The binder covers a largely hydrophobic surface of the Apea-like HEPN domain-containing protein, formed by helices and neighbouring loops and bordered by charged side chains. All structures and binding effects described here are computed, and none is measured.

Target sequence: MPHVEQHRGHIIAREKLPDDYPTNAHSAQFWEELGRTVAVFGFLEEMLGKAIFALTGMKEFDPDADPDALSEWIKTLEKTLTDQLGGLLFAYKKALAENDKTKGQDYEGLIDNLMNAKDIRNVLCHGSWGKPDDQGKTLPKFVNRKLAVFETLVDIDFLRATRKAVVGLACDVLDTVTSLGFQFPGSESPGQVIWPKQMNPPQGGE

Starting minibinder, 80 residues: MTEKEREDNARYARMTEMLIRFPGMPDEILEALMKLDPLAGLILAMFYVMHVLFPGKETFEEFAKENLPKAEKFAEKIRQ

Each candidate is compared with its parent sequence, the best design up to that point. Substitutions are always in the binder, and target residues are identified as such.

## Candidate 1

Problem: What is the best estimate of how Pro23 to Phe, Met25 to Leu and Met46 to Ile together affect binding?

Solution: They weaken it greatly, by this estimate. In helix 3, Met46 rests against target Phe53, Trp73, Ile74 and Leu77, whereas isoleucine reaches only Trp73 and Ile74. Phe23 gains contact with target Lys50, Phe53 and Pro185, Leu25 finds no steady partner, and the binder shifts. This candidate cannot separate the three effects, and none of its substitutions is kept.

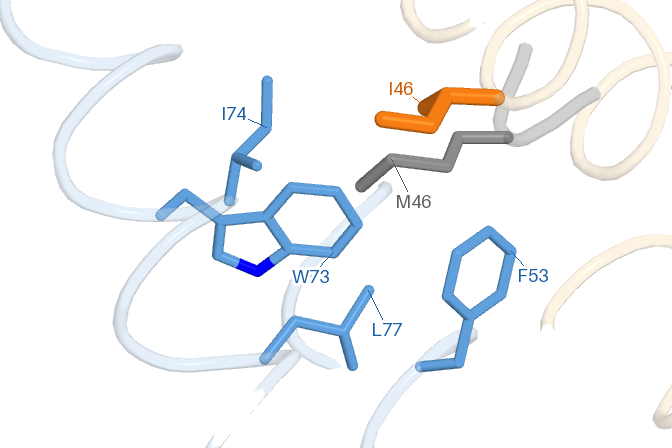
Met46 to Ile, with the old side chain gray, the new one orange, and target Phe53, Trp73, Ile74 and Leu77 blue. In every panel, a dashed line is a polar contact in that particular model; the text follows the consensus of the predictions, so the two can differ.

## Candidate 2

Problem: Is there any binding benefit from Met15 to Arg?

Solution: None; it is a large predicted liability. Met15, in helix 1, lies against target Ile74, Leu77, Glu78 and Leu81. With arginine, the binder cannot be placed reliably. This mostly nonpolar patch probably resists burying a charge, despite the nearby glutamate.

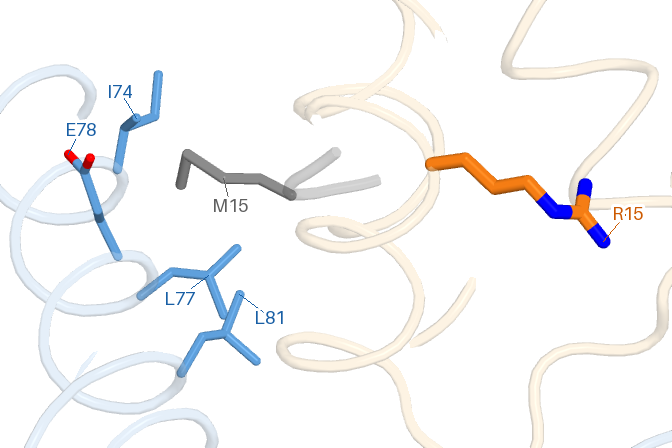
Met15 to Arg, overlaid on the parent's pose beside target Ile74, Leu77, Glu78 and Leu81.

## Candidate 3

Problem: Do Met15 to Trp, Pro23 to Val and Met46 to Trp leave binding unchanged?

Solution: No, predicted binding falls sharply, and no dependable complex emerges. Both methionines touch target Ile74 and Leu77 in the parent, while Pro23 only grazes the target. Two bulky tryptophans may crowd that shared surface, though no substitution can be singled out.

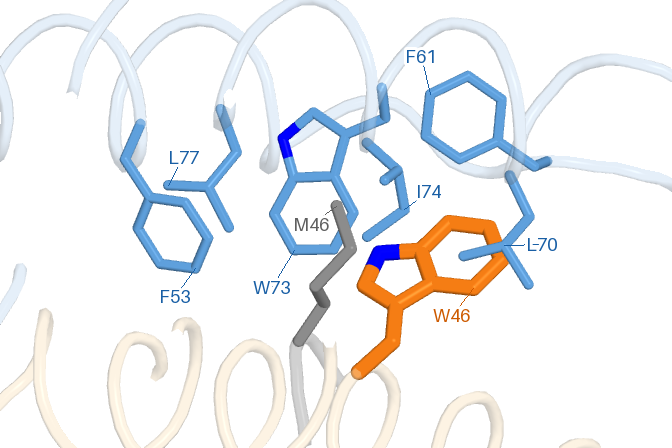
Met46 to Trp among target Phe53, Phe61, Leu70, Trp73, Ile74 and Leu77.

## Candidate 4

Problem: In the computational model, does Met50 to Ile tighten or loosen the complex?

Solution: Neither; modelled binding is about the same, so the parent sequence stays. At this helix 3 position, isoleucine keeps methionine's contacts with target Phe53, Gly57 and Trp73 but gives up Ala54, Met58 and Phe182 as the binder shifts. The remaining hydrophobic packing apparently suffices.

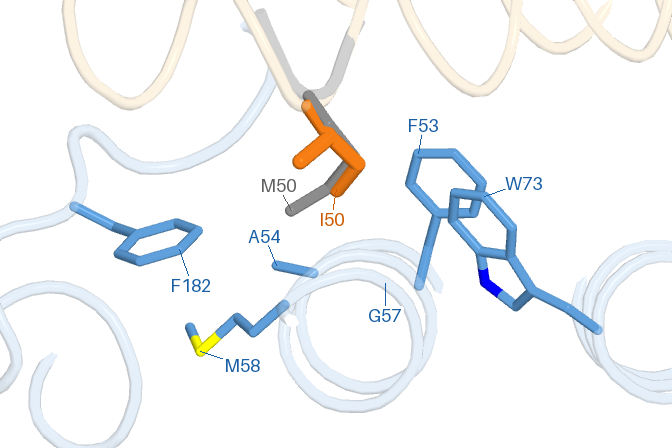
Met50 to Ile beside target Phe53, Ala54, Gly57, Met58, Trp73 and Phe182.

## Candidate 5

Problem: Is binding lost or retained with Met46 to Ile alone?

Solution: Predicted binding declines steeply, leaving the binder's placement uncertain. Isoleucine is hydrophobic too, but it branches next to the backbone and probably cannot follow methionine's path between target Phe53, Trp73 and Leu77. This substitution could by itself account for the first candidate's result.

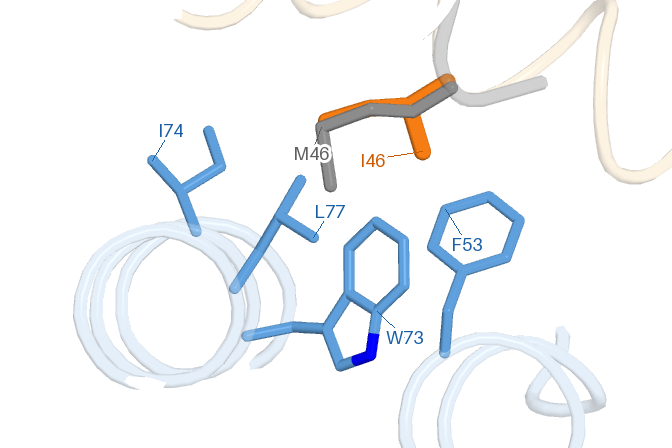
Met46 to Ile against target Phe53, Trp73, Ile74 and Leu77.

## Candidate 6

Problem: How would you characterise the impact of Phe74 to Ile on the bound state?

Solution: Its predicted stability is essentially unaltered, and Phe74 stays. In helix 4, isoleucine still meets target Pro63 and Leu70, but loses the ring's contacts with target Phe61 and Asp62. An aromatic ring therefore seems dispensable here.

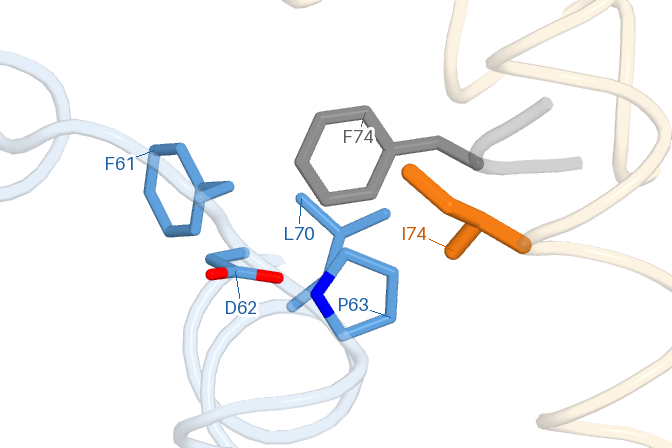
Phe74 to Ile near target Phe61, Asp62, Pro63 and Leu70.

## Candidate 7

Problem: Is Met46 to Phe estimated to strengthen, weaken or preserve binding?

Solution: It weakens binding severely, by this estimate, and yields no trustworthy bound arrangement. Although target Phe53 and Trp73 offer aromatic neighbours, a rigid ring seems unable to replace flexible methionine. Together with the isoleucine result, this suggests that hydrophobicity alone is not enough.

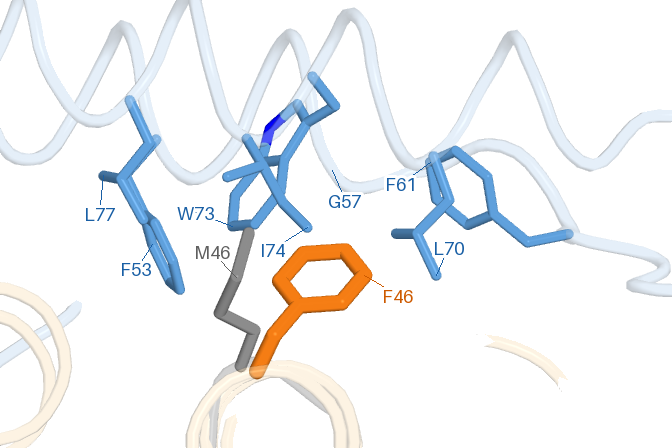
Met46 to Phe with target residues including Phe53, Phe61, Trp73 and Leu77.

## Candidate 8

Problem: Is there any binding benefit from Phe54 to Lys?

Solution: Yes, a predicted benefit. At the end of helix 3, Phe54 only brushes target Gly181, whereas lysine lies against target Phe182. Its hydrocarbon stem can plausibly cover the ring while its charged tip stays in water. Lys54 joins the parent sequence.

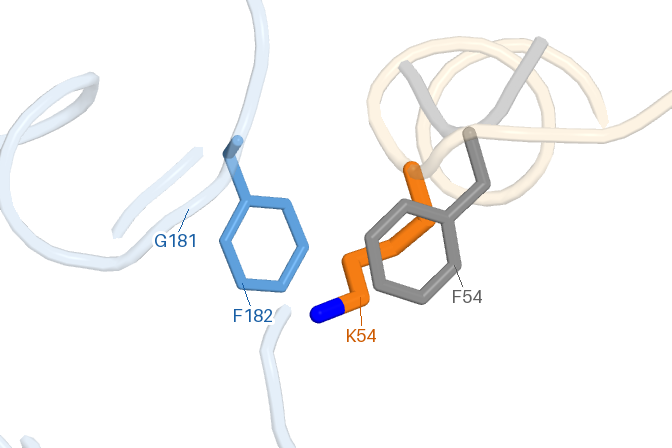
Phe54 to Lys beside target Gly181 and Phe182.

## Candidate 9

Problem: Do Met46 to His, Lys70 to Gly and Phe74 to Asp leave binding unchanged?

Solution: No, computed binding drops a long way, with no reliable placement. Polar groups replace Met46, which meets target Trp73, and Phe74, which meets target Leu70. Lys70 hardly contacts the target, but glycine could destabilise helix 4. Any of these may contribute.

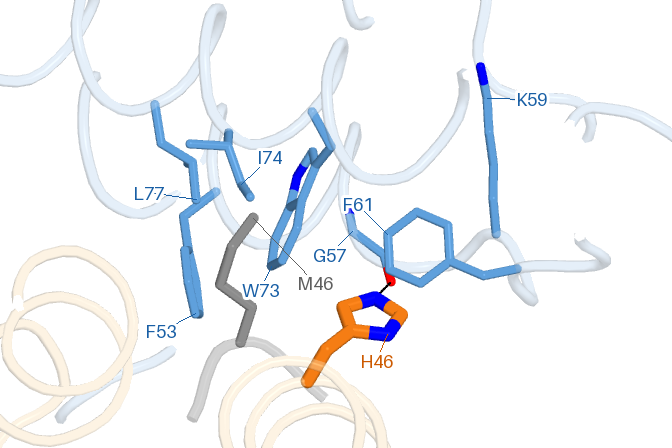
Met46 to His with target residues including Phe53, Trp73, Ile74 and Leu77.

## Candidate 10

Problem: In the model, do Leu42 to Phe, Leu53 to Val and Lys70 to Met tighten or loosen the complex?

Solution: They loosen the modelled complex drastically, and its geometry becomes uncertain. Leu42 and Lys70 are marginal contacts in the parent, but Leu53 touches target Gln183 and Pro185 and shares a backbone hydrogen bond with Gln183. Shorter valine might disturb this fit, or Phe42 might crowd the interface.

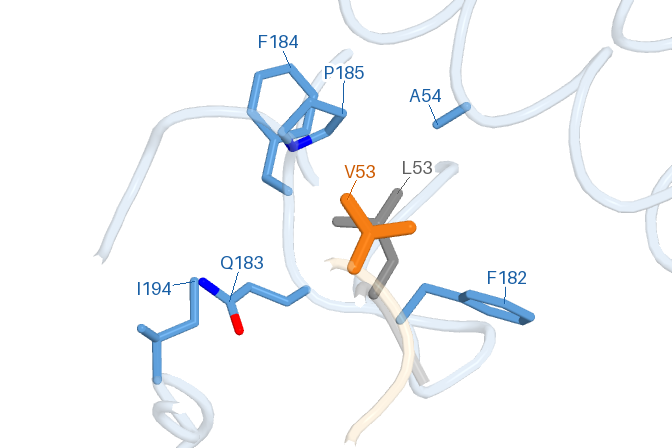
Leu53 to Val near target Ala54, Phe182, Gln183, Phe184, Pro185 and Ile194.

## Candidate 11

Problem: Is binding lost, kept or gained with Met50 to Ala?

Solution: Predicted binding declines. Alanine only skims target Phe53, Gly57 and Trp73 and no longer reaches Ala54, Met58 or Phe182. Binder Leu53 picks up target Ala54, but this apparently cannot make up for the space methionine leaves empty.

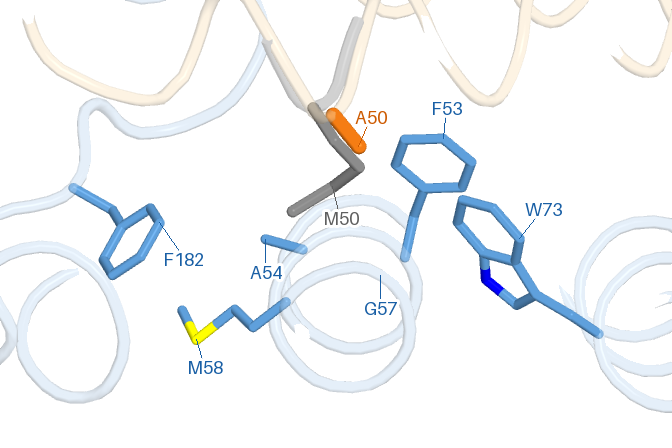
Met50 to Ala among target Phe53, Ala54, Gly57, Met58, Trp73 and Phe182.

## Candidate 12

Problem: What is the impact of Ile43 to His, Met50 to Ser and Lys54 to Arg on the bound state?

Solution: It is predicted to be strongly destabilised, and no convincing complex forms. In the parent, Ile43 covers target Leu70 and Ile74, while Met50 and Lys54 share target Phe182. Making two hydrophobic positions polar is a likely cause, though arginine's role is unresolved.

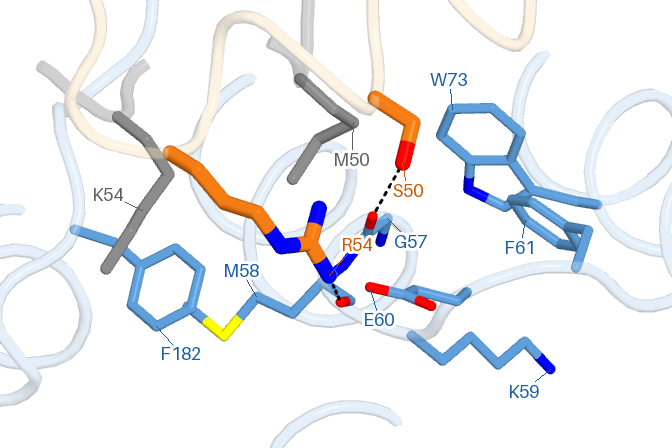
Met50 to Ser and Lys54 to Arg with target residues including Gly57, Met58, Trp73 and Phe182.

## Candidate 13

Problem: By the best estimate, does Lys54 to Leu strengthen, weaken or preserve binding?

Solution: It strengthens binding, by this estimate. Both side chains lean on target Phe182, but fully nonpolar leucine may suit the ring better. Nearby, binder Leu53 trades target Pro185 for Phe184, and binder Pro55 gains target Gln183, so local rearrangement may also help. Leu54 is carried forward.

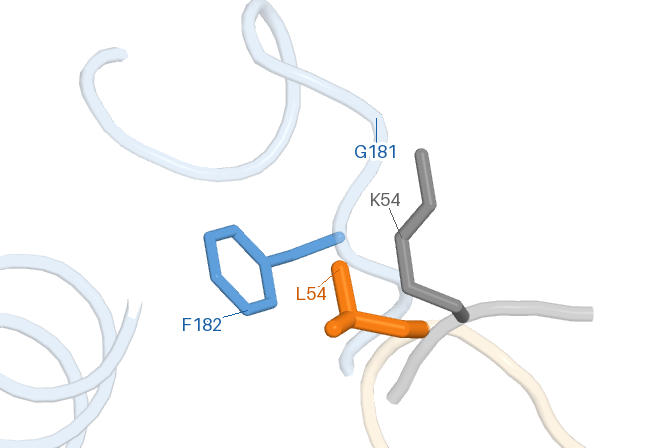
Lys54 to Leu beside target Gly181 and Phe182.

## Candidate 14

Problem: Is there any binding benefit from Ile43 to Gln, Phe47 to Leu and Val52 to Ile?

Solution: None; the set is a major predicted liability and has no well-defined bound position. In the parent, Ile43 meets target Leu70 and Ile74, Phe47 meets target Phe61, Leu70 and Trp73, and Val52 meets target Trp195. Added polarity and a lost ring could both erode helix 3's packing, but their effects are not separated.

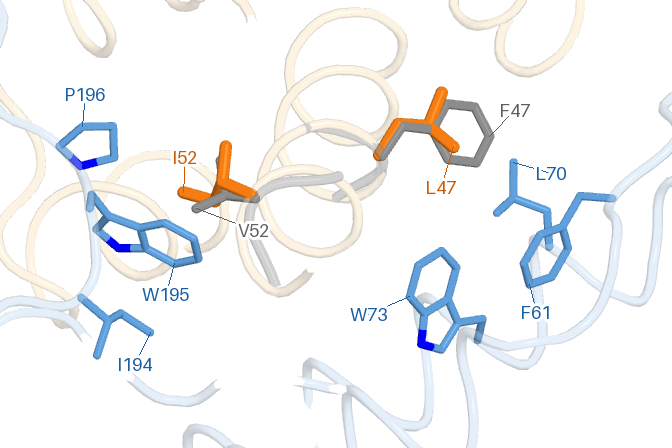
Val52 to Ile and Phe47 to Leu, overlaid on the parent's pose with target residues including Phe61, Trp73 and Trp195.

## Candidate 15

Problem: Does Met50 to Gln leave binding unchanged?

Solution: No, predicted binding goes down sharply. Glutamine retains target Gly57 and Trp73 but loses Phe53, Met58 and Phe182. Since it is about as long as methionine, the likely difficulty is burying a polar amide among nonpolar neighbours.

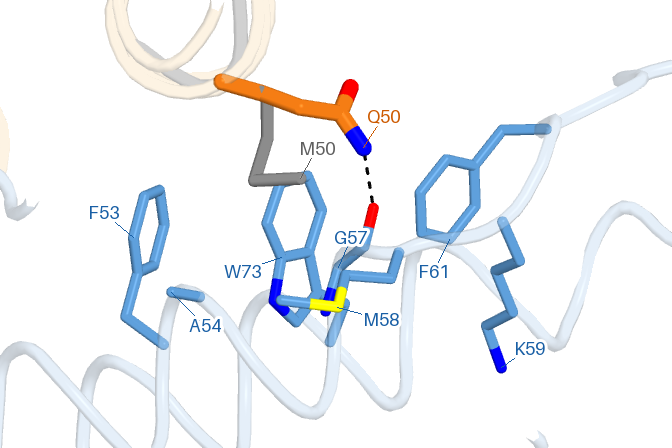
Met50 to Gln with target residues including Phe53, Gly57, Met58 and Trp73.

## Candidate 16

Problem: In the model, do Pro23 to Phe, Leu54 to Lys and Pro55 to Gly tighten or loosen the complex?

Solution: They tighten the modelled complex, and all three enter the parent sequence. In helix 1, Pro23 touches only target Trp195. Phenylalanine adds target Lys50, Phe53 and Pro185, and its backbone hydrogen-bonds to Trp195. Lys54 keeps target Phe182, while Gly55 largely releases target Gln183.

The broader packing of Phe23 is a plausible explanation, but it is never tested alone. In the first candidate, Ile46 may mask any benefit.

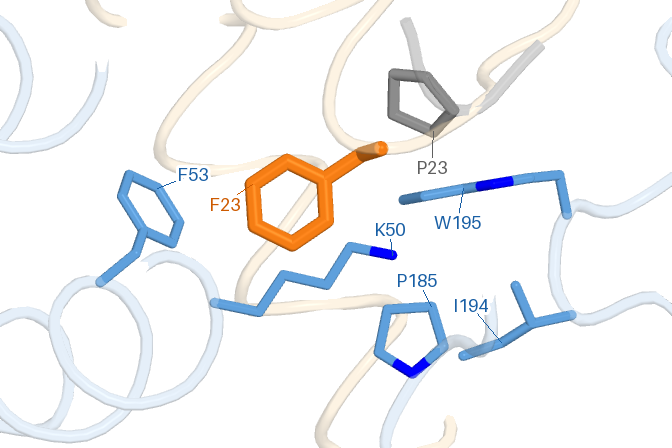
Pro23 to Phe among target Lys50, Phe53, Pro185, Ile194 and Trp195.

## Candidate 17

Problem: Is binding gained or lost with Met46 to Glu, Phe47 to Val and Leu53 to Ser?

Solution: Predicted binding declines greatly. Glu46 hydrogen-bonds to the backbone of target Met58 but loses target Ile74. Val47 gives up target Leu70 and Trp73 while gaining Met58, and Ser53 exchanges target Pro185 for Phe182. The salt bridge from binder Lys73 to target Asp64 also disappears. A buried charge and thinner packing probably outweigh the new contacts.

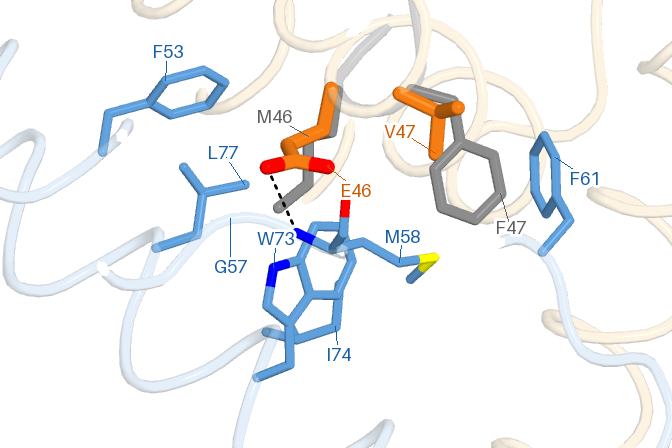
Met46 to Glu and Phe47 to Val with target residues including Phe53, Met58, Phe61 and Trp73.

## Candidate 18

Problem: How would you characterise the impact of Met50 to Trp on the bound state?

Solution: Its computed stability is about the same, so Met50 stays. Tryptophan preserves methionine's contacts and adds a hydrogen bond to the backbone of target Ala54. The site appears to have room for a large ring, but the contacts do not explain why the extra bond brings no gain.

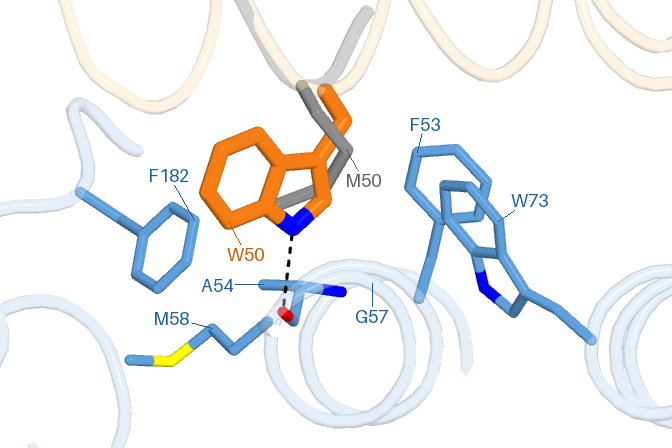
Met50 to Trp among target Phe53, Ala54, Gly57, Met58, Trp73 and Phe182.

## What this target wants from a binder

Candidate 16 is the best design overall and is predicted to bind far better than the start. It differs by Pro23 to Phe, Phe54 to Lys and Pro55 to Gly.

Final sequence: MTEKEREDNARYARMTEMLIRFFGMPDEILEALMKLDPLAGLILAMFYVMHVLKGGKETFEEFAKENLPKAEKFAEKIRQ

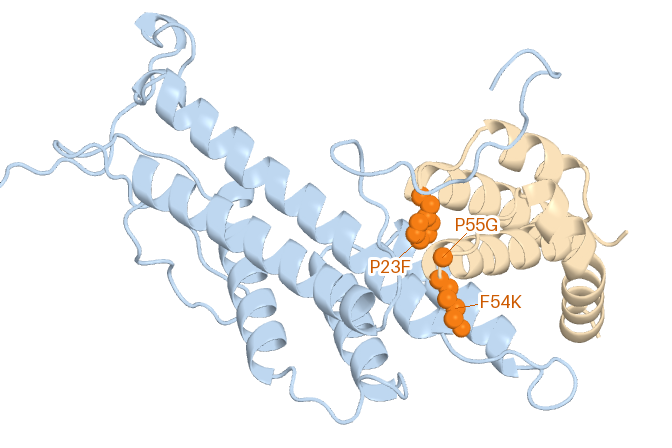
The final complex, with the target pale blue, the binder pale orange and side chains that differ from the start as orange spheres.

The predictions favor a hydrophobic helix 3 laid against target Phe53, Trp73, Ile74 and Leu77. Binder position 46 does best with slender, flexible methionine, supported by Ile43 and Phe47. Position 50 needs hydrophobic bulk but accepts methionine, isoleucine or tryptophan. From helix 1, Met15 covers the same nonpolar surface, and Phe23 reaches target Pro185 and Trp195 in the best combination.

Toward the edges, binder Leu53 makes a backbone hydrogen bond with target Gln183, and position 54 favors leucine or lysine against target Phe182, with leucine ahead in direct comparison. Position 74 takes phenylalanine or isoleucine. Untested salt bridges link binder Arg11 to target Glu78, and binder Lys73 and Lys77 to target Asp64.

The predictions argue against arginine at binder position 15, branched or aromatic side chains at 46, and small or polar ones at 50. Combinations that put polar groups at 43 or 46 also fare poorly.